The target is a DUF2262 domain-containing protein from Gimesia aquarii.

Target sequence: MHDLQWTPDLESWTMMLNNDVFDELEIEVKTDGEADPPTPKQIAAVDMICSLTRADLKTIATLVKTWAEENMEEEDLEEMEAEDFELEIGGVVVPKLRDSEALYFIFTGDSEVDIEHGLGCVCKNGSQFAICDTDYAYMDYDWDAIKELEALFA

Starting binder: SARRLRRWERLYEYLRREYGDNPEGRTIIERLRALIRREAAGLSTASSESSSQRVRRLAYEARAAAQ

Folding the sequences together gives this model.
Amino acid sequence: MHDLQWTPDLESWTMMLNNDVFDELEIEVKTDGEADPPTPKQIAAVDMICSLTRADLKTIATLVKTWAEENMEEEDLEEMEAEDFELEIGGVVVPKLRDSEALYFIFTGDSEVDIEHGLGCVCKNGSQFAICDTDYAYMDYDWDAIKELEALFA
Amino acid sequence: SARRLRRWERLYEYLRREYGDNPEGRTIIERLRALIRREAAGLSTASSESSSQRVRRLAYEARAAAQ
């Protein structure tokens, strides 16, 4: 059961998720700018979001730390506390992808690791995770842009 | 939270410095500052989008406008 509501100013279907894992997670299901219903793949992605566990959140936190270790200078890393590697998740976006065989959704959040872009986390098929910046949630996914998502898992 | 608000203030400062010379970018950055100030004052918003997603979207739009 999903309480997706058409949200005209976002041109998206949205709902708020509250469960054992998430407090007030905003789910945004993107459209092509029309109020057509979410596709079956998008509904499946929402189902996957609602089924995520705390183990999945631990996986994401581990990936953020690994990403920081690979992308930051050692001097900067030495000044960070454990809480600085947390991803403060603000929401999740389910893109509308016409020719993708995989299901994707993108968590968006804030992190001390990349203040300018924030950090995001793309989930593929409910089980694979990759850290990215939050721009991935807001870009237009035309034919070439879908390759950007796929490249995160290559 | 106070930690989130401080992080957003630092984001505003970075965006203003890096993209604030572009008039379209600056307009969007000032909308972002207004949102941060509203959140710091505890004011309700009529928007259907969470403040966190709105902040990230405005930051994206400001950078895109400046490039």

All structures and outcomes here are computed by a structural model: plausible, but not confirmed by measurement.

Round 1. What does R63L, in the binder's helix 3, do?

Prediction: The variant is expected to be a weaker binder than the parent sequence, meaning the best design so far, which is replaced only when beaten. R63 forms a salt bridge with target D135 and rests against target H117. Leucine cannot pair with an acid, which may be why the model finds no reliable pose.

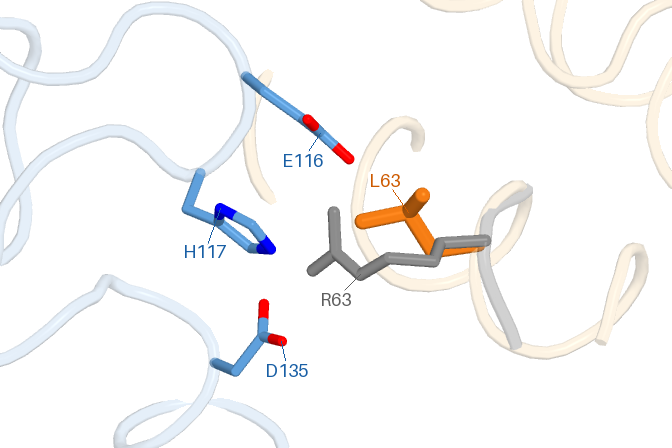
R63L laid onto the earlier pose near target E116, H117 and D135, with the old side chain gray, the new one orange and target residues blue. In every panel, a dashed line is a polar contact in that particular model; some don't hold up in repeat predictions, and the text doesn't count them.

Round 2. How does S52P, in helix 3, fare?

Prediction: It should bind about as well as the parent sequence, which stays. Serine only grazes target G90 and D110, while proline settles against G90. Proline often disrupts helices, but may be tolerated this near the start of one.

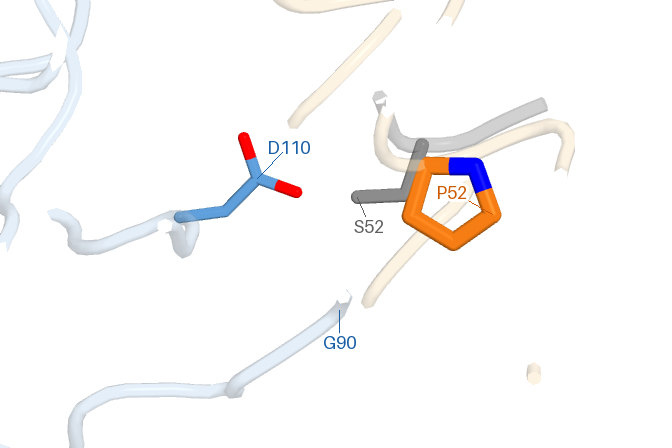
S52P beside target G90 and D110.

Round 3. What follows from R4Y+Q53E, in helices 1 and 3?

Prediction: A much weaker binder is expected. R4 lies against target E88, and Q53 against target E26 and G91, with a backbone hydrogen bond to target Y138. The variant has no dependable pose. Removing a positive charge and adding a negative one probably suits this acidic surface poorly, though neither mutation is tested alone.

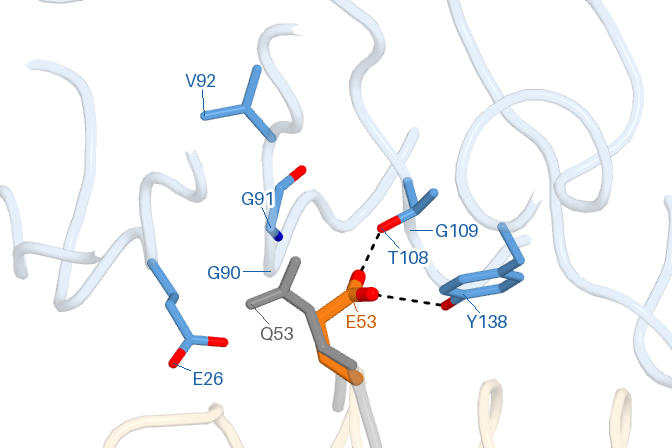
Q53E with target residues including E26, G91 and Y138.

Round 4. What about R4N+Y60D, in the same helices?

Prediction: This too is expected to be a much weaker binder, and the model cannot place it with confidence. The arginine beside target E88 goes, as does the Y60 ring lying on target D135 and Y138. Aspartate offers little packing surface and may repel D135, but the two mutations cannot be separated.

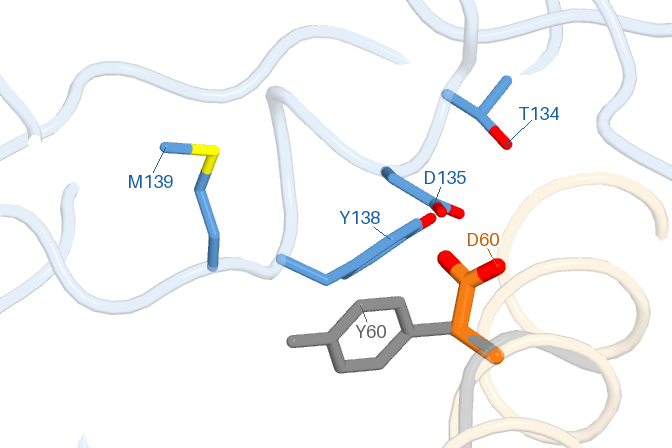
Y60D laid onto the earlier pose by target T134, D135, Y138 and M139.

Round 5. How does L11Y+R63Q, in helices 1 and 3, compare?

Prediction: Expect a much weaker binder, with an uncertain pose. Neutral glutamine cannot keep the salt bridge to target D135, echoing round 1. L11 sits against target E116, where a bulkier tyrosine may add crowding.

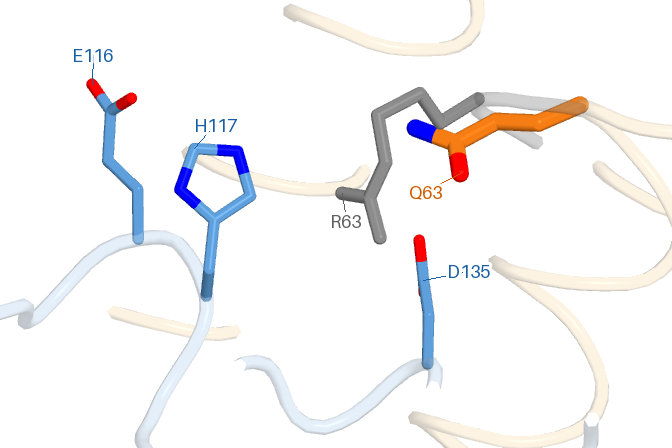
R63Q near target E116, H117 and D135.

Round 6. What is the effect of Y19G, in helix 1?

Prediction: The variant is expected to be a weaker binder and has no trustworthy pose. Y19 makes no lasting contact with the target, so contacts do not explain this. Flexible glycine may loosen the binder's own fold.

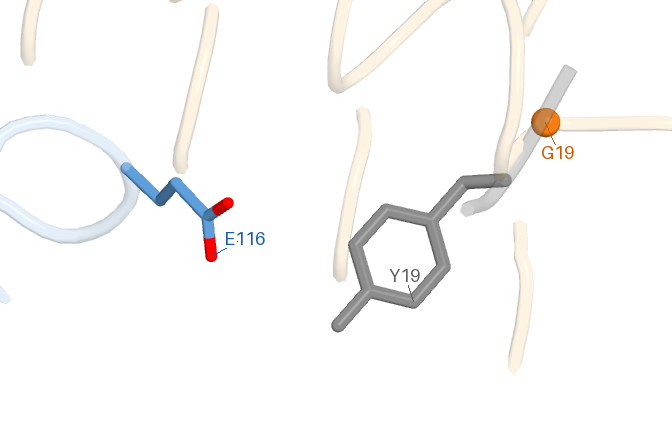
Y19G, with target E116.

Round 7. What happens with E49L, in the loop before helix 3?

Prediction: Expected binding hardly moves, so the parent sequence stays. E49 touches target L10, whereas leucine finds no regular partner. Elsewhere, binder Q53, R56 and Y60 gain packing on target G90, T134 and M139, respectively, while R4 leaves target E88 and R56 loses a hydrogen bond to the backbone of target H117. These shifts may cancel.

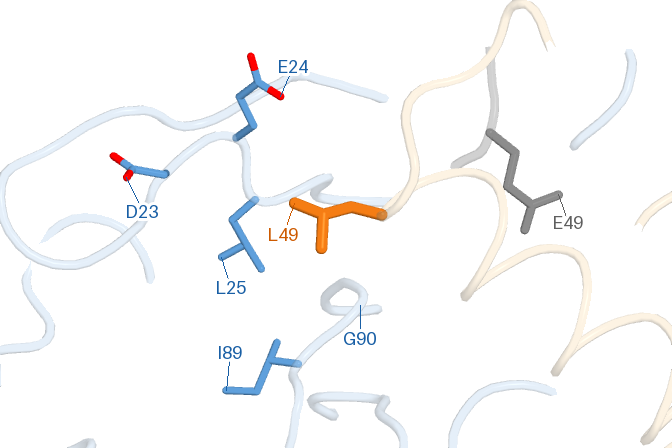
E49L, with the old binder laid onto the new pose, near target D23, E24, L25, I89 and G90.

Round 8. What does S48L+Q53F, in that loop and helix 3, do?

Prediction: The pair is expected to make a weaker binder. S48 only brushes target T7 and E26, while Q53 sits against target E26 and G91. Both become larger and hydrophobic, but without a reliable pose the contacts cannot show which is responsible.

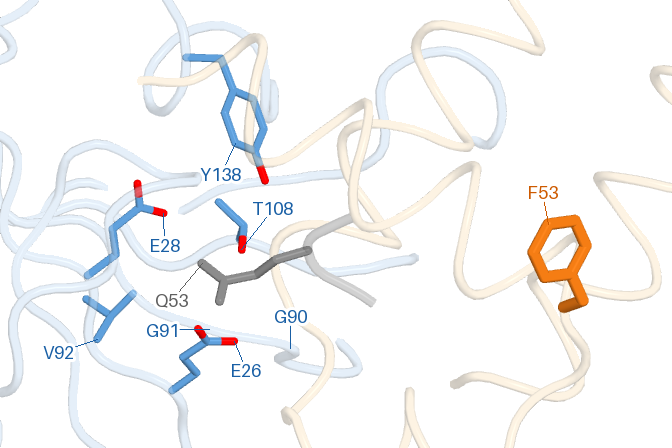
Q53F laid onto the earlier pose among target residues including E26, G91 and Y138.

Round 9. And S50V+Q53F, in the same loop and helix?

Prediction: This is expected to be a stronger binder, and it becomes the parent sequence. Valine gives up the hydrogen bonds from S50 to target E26. F53, however, spreads across target strand residues E26, E28, G90, G91, V93 and T108, and packs against target Y138 while keeping the backbone hydrogen bond to it. Glycines leave room for a flat ring, so this looks like a good fit.

Binder Y14 also gains a hydrogen bond to target H117, while R10 loses its salt bridge to target E112. Since Q53F was also present in round 8, its value seems to depend on the accompanying loop mutation.

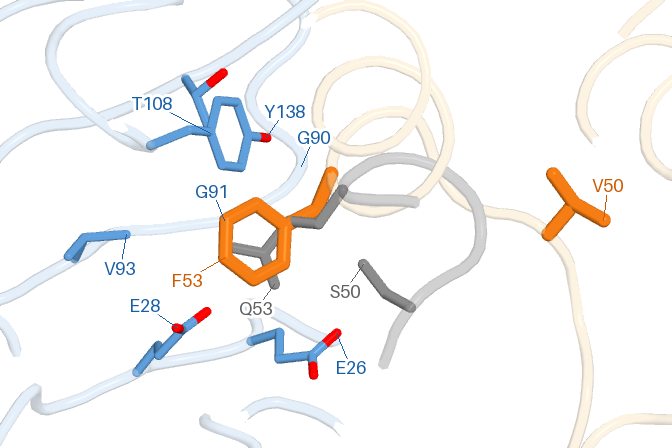
Q53F and S50V, with target E26, E28, G90, G91, V93, T108 and Y138.

Round 10. How does R10K+A64R, in helices 1 and 3, fare?

Prediction: Again a stronger binder is expected, and both mutations join the parent sequence. Direct contacts hardly explain it: K10 rests on target I115 as arginine did, and neither residue at binder position 64 holds on to the target. Binder S52 switches its hydrogen bond from the backbone of target G90 to target D110, and R7 loses its salt bridge to D110. Extra positive charge may help near an acidic target, but neither mutation can claim the credit.

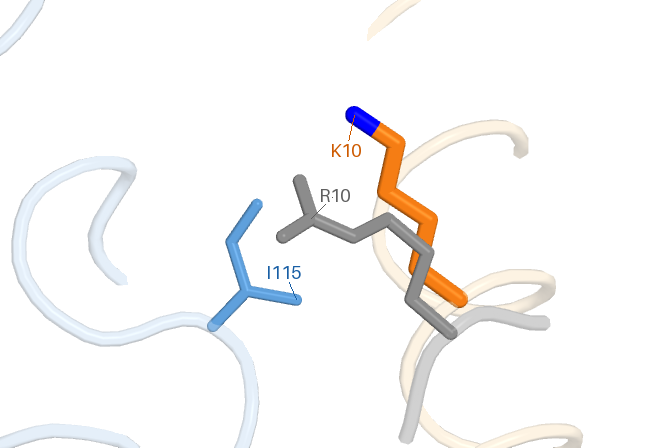
R10K beside target I115.

Round 11. What comes of S52A+R56N, both in helix 3?

Prediction: The result is expected to be a weaker binder. R56 forms a salt bridge with target D110 and hydrogen bonds to the backbone of target I115 and E116. The shorter, neutral asparagine loses these, bonding to the backbone of target G109 instead. A52 touches G109 but cannot keep serine's hydrogen bond to D110. Binder R7 regains its salt bridge to D110, apparently too little to compensate, and R17 loses its bridge to target E116.

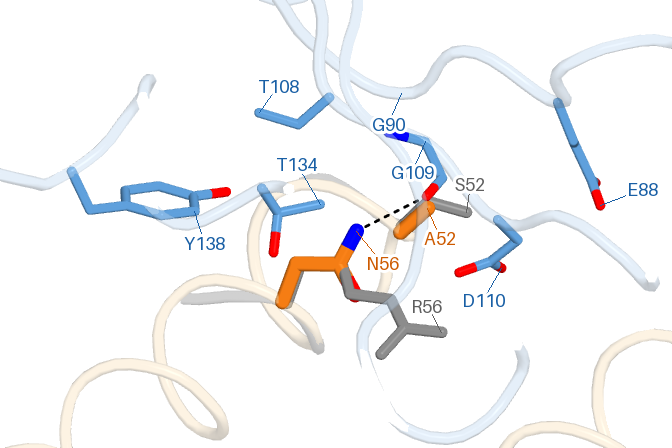
R56N and S52A among target residues including G109, D110, T134 and Y138.

Round 12. What about W8Q+R56A, in helices 1 and 3?

Prediction: A much weaker binder is expected, with no convincing pose. W8 donates a hydrogen bond to target D110, which glutamine may be poorly shaped to reproduce, and alanine has neither the charge nor the reach of R56. As in round 11, two partners of D110 change together, which suggests that this aspartate is an anchor.

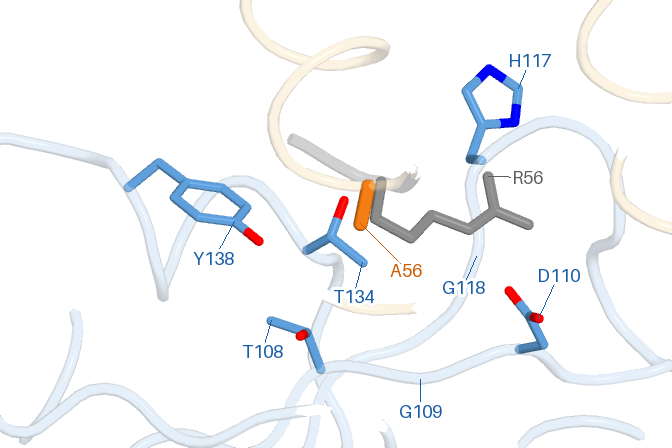
R56A with target residues including D110, H117 and Y138.

Round 13. How does Y14A+S48N, in helix 1 and the loop before helix 3, compare?

Prediction: It is expected to be a weaker binder. A14 still touches target E116 but cannot make tyrosine's hydrogen bond to target H117. N48 loses serine's faint contact with target M16 and E26, and binder E49 comes close to the like-charged target E24. Either the lost bond or the repulsion could contribute.

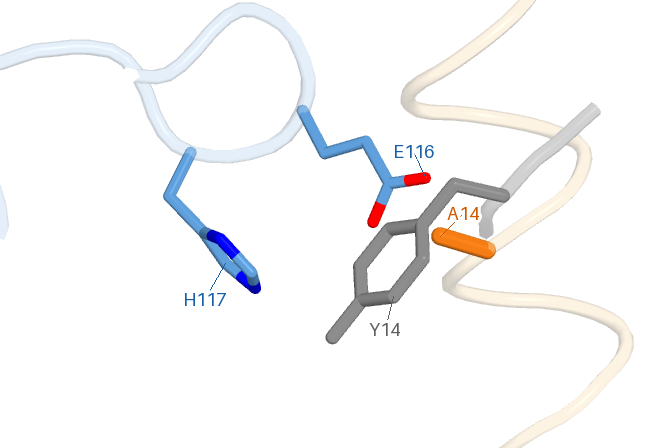
Y14A beside target E116 and H117.

Round 14. What does the loop mutation E49A do?

Prediction: No real change in binding is expected, and the parent sequence stays. Neither side chain keeps a contact with the target. Binder S52 moves its hydrogen bond from target D110 back to the backbone of target G90, and Y60 picks up target M139. As in round 7, position 49 looks tolerant.

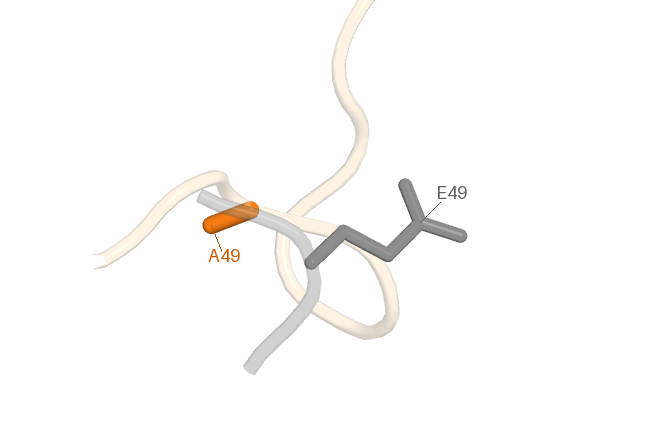
E49A, with no target residue close enough to be drawn.

Round 15. What follows from L11A+F53S, in helices 1 and 3?

Prediction: Expect a weaker binder. Serine hydrogen bonds to target E26 and keeps the backbone bond to target Y138, but the ring's broad cover of the strands is gone. A11 only skims target E116, and binder Y14 gains packing on target H117. The lost ring is the likelier cause, though this pair alone cannot establish that.

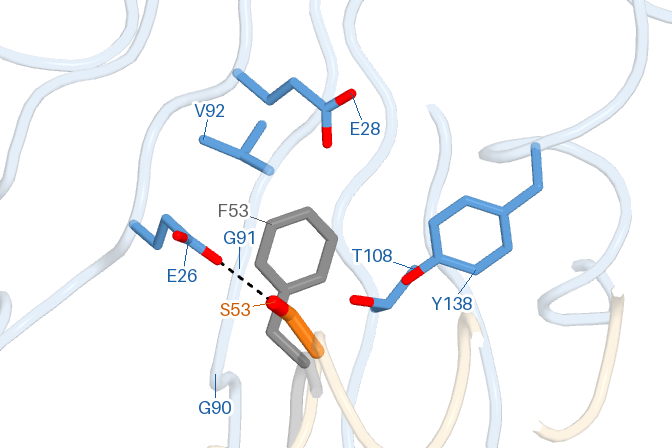
F53S with target residues including E26, G90, G91 and Y138.

Round 16. What is the effect of R7A, in helix 1?

Prediction: This single mutation is expected to give a much weaker binder. R7 forms salt bridges with target E88 and E112 and lies along target I115. Alanine retains only a faint touch on I115, and binder R4 also loses its salt bridge to E88. A long, positive side chain seems necessary between these acids.

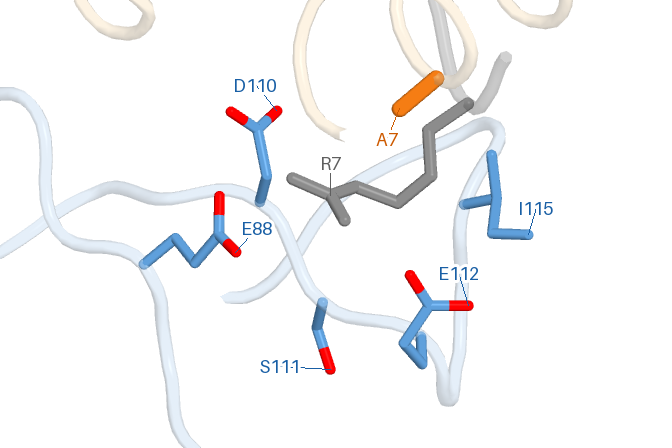
R7A near target E88, D110, S111, E112 and I115.

Round 17. How does L11A, in helix 1, fare alone?

Prediction: The variant is expected to be a stronger binder and becomes the parent sequence. Alanine makes less contact with target E116 than leucine did, yet binder Y14 and R56 now pack against target H117, and Y60 against target M139. A smaller side chain may let its neighbours settle closer, consistent with the possible crowding by tyrosine in round 5. This also points to F53S as the cause of the loss in round 15.

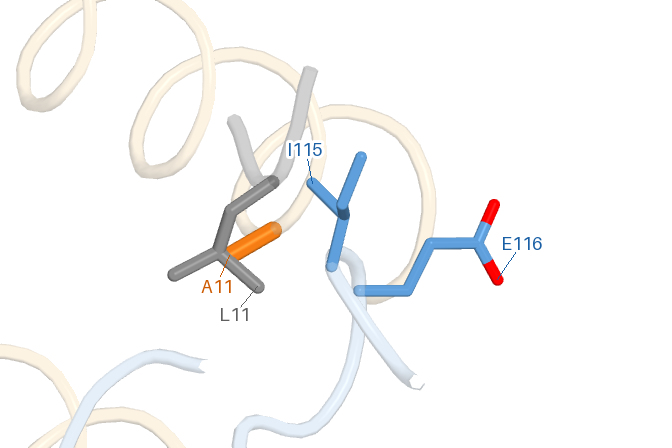
L11A beside target I115 and E116.

Round 18. What happens with F53Y+Y60W, both in helix 3?

Prediction: A much weaker binder is expected, so the parent sequence stays. Y53 gains a hydrogen bond to target E28 but loses packing on target G90 and T108 and the backbone bond to target Y138. W60 keeps target D135 and Y138 but loses M139, and binder R56 lifts off Y138. The larger side chains may disturb a close fit, though either could be responsible.

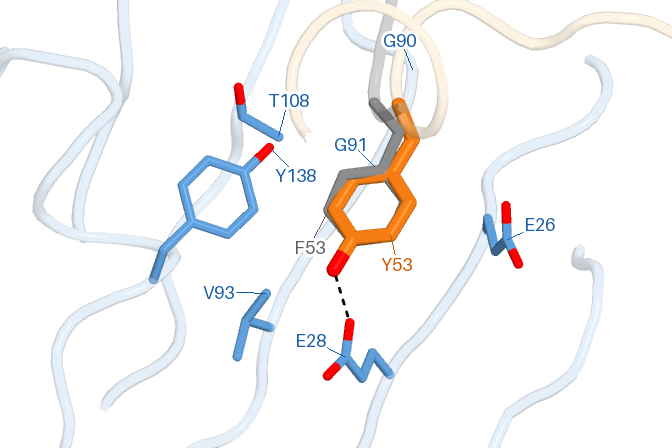
F53Y among target E26, E28, G90, G91, V93, T108 and Y138.

The best design comes from round 17 and carries R10K+L11A+S50V+Q53F+A64R. It is expected to be a much stronger binder than the starting design, and its interface is modelled with confidence.

Final binder: SARRLRRWEKAYEYLRREYGDNPEGRTIIERLRALIRREAAGLSTASSEVSSFRVRRLAYEARRAAQ

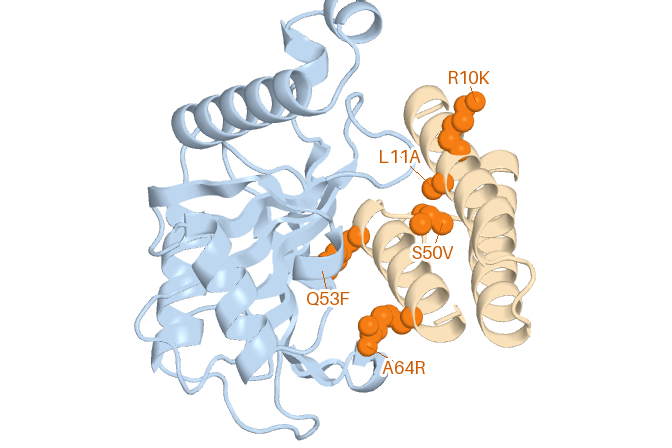
The whole final complex, with the target pale blue, the binder pale orange and side chains that differ from the start as orange spheres.

For this target, the predictions favor a binder that meets its acids with long, positive side chains: R7 at target E88 and E112, R56 at target D110, and R63 at target D135. Single mutations support R7 and R63, while R56 was changed only in pairs. Binder R17 and R57, both untested, add salt bridges to target E116 and E28, and W8 and S52 supply hydrogen bonds to D110.

The predictions also favor phenylalanine at binder position 53, over target G90 and G91, in the company of V50. They favor keeping Y14 at target H117 and Y60 at target Y138, with a small residue at binder position 11. Binder position 49 accepts alanine or leucine. Avoid removing the key arginines or putting glycine at position 19. On the evidence of paired mutations, also avoid acids at positions 53 and 60, enlarging both of those rings, or shrinking F53 to serine.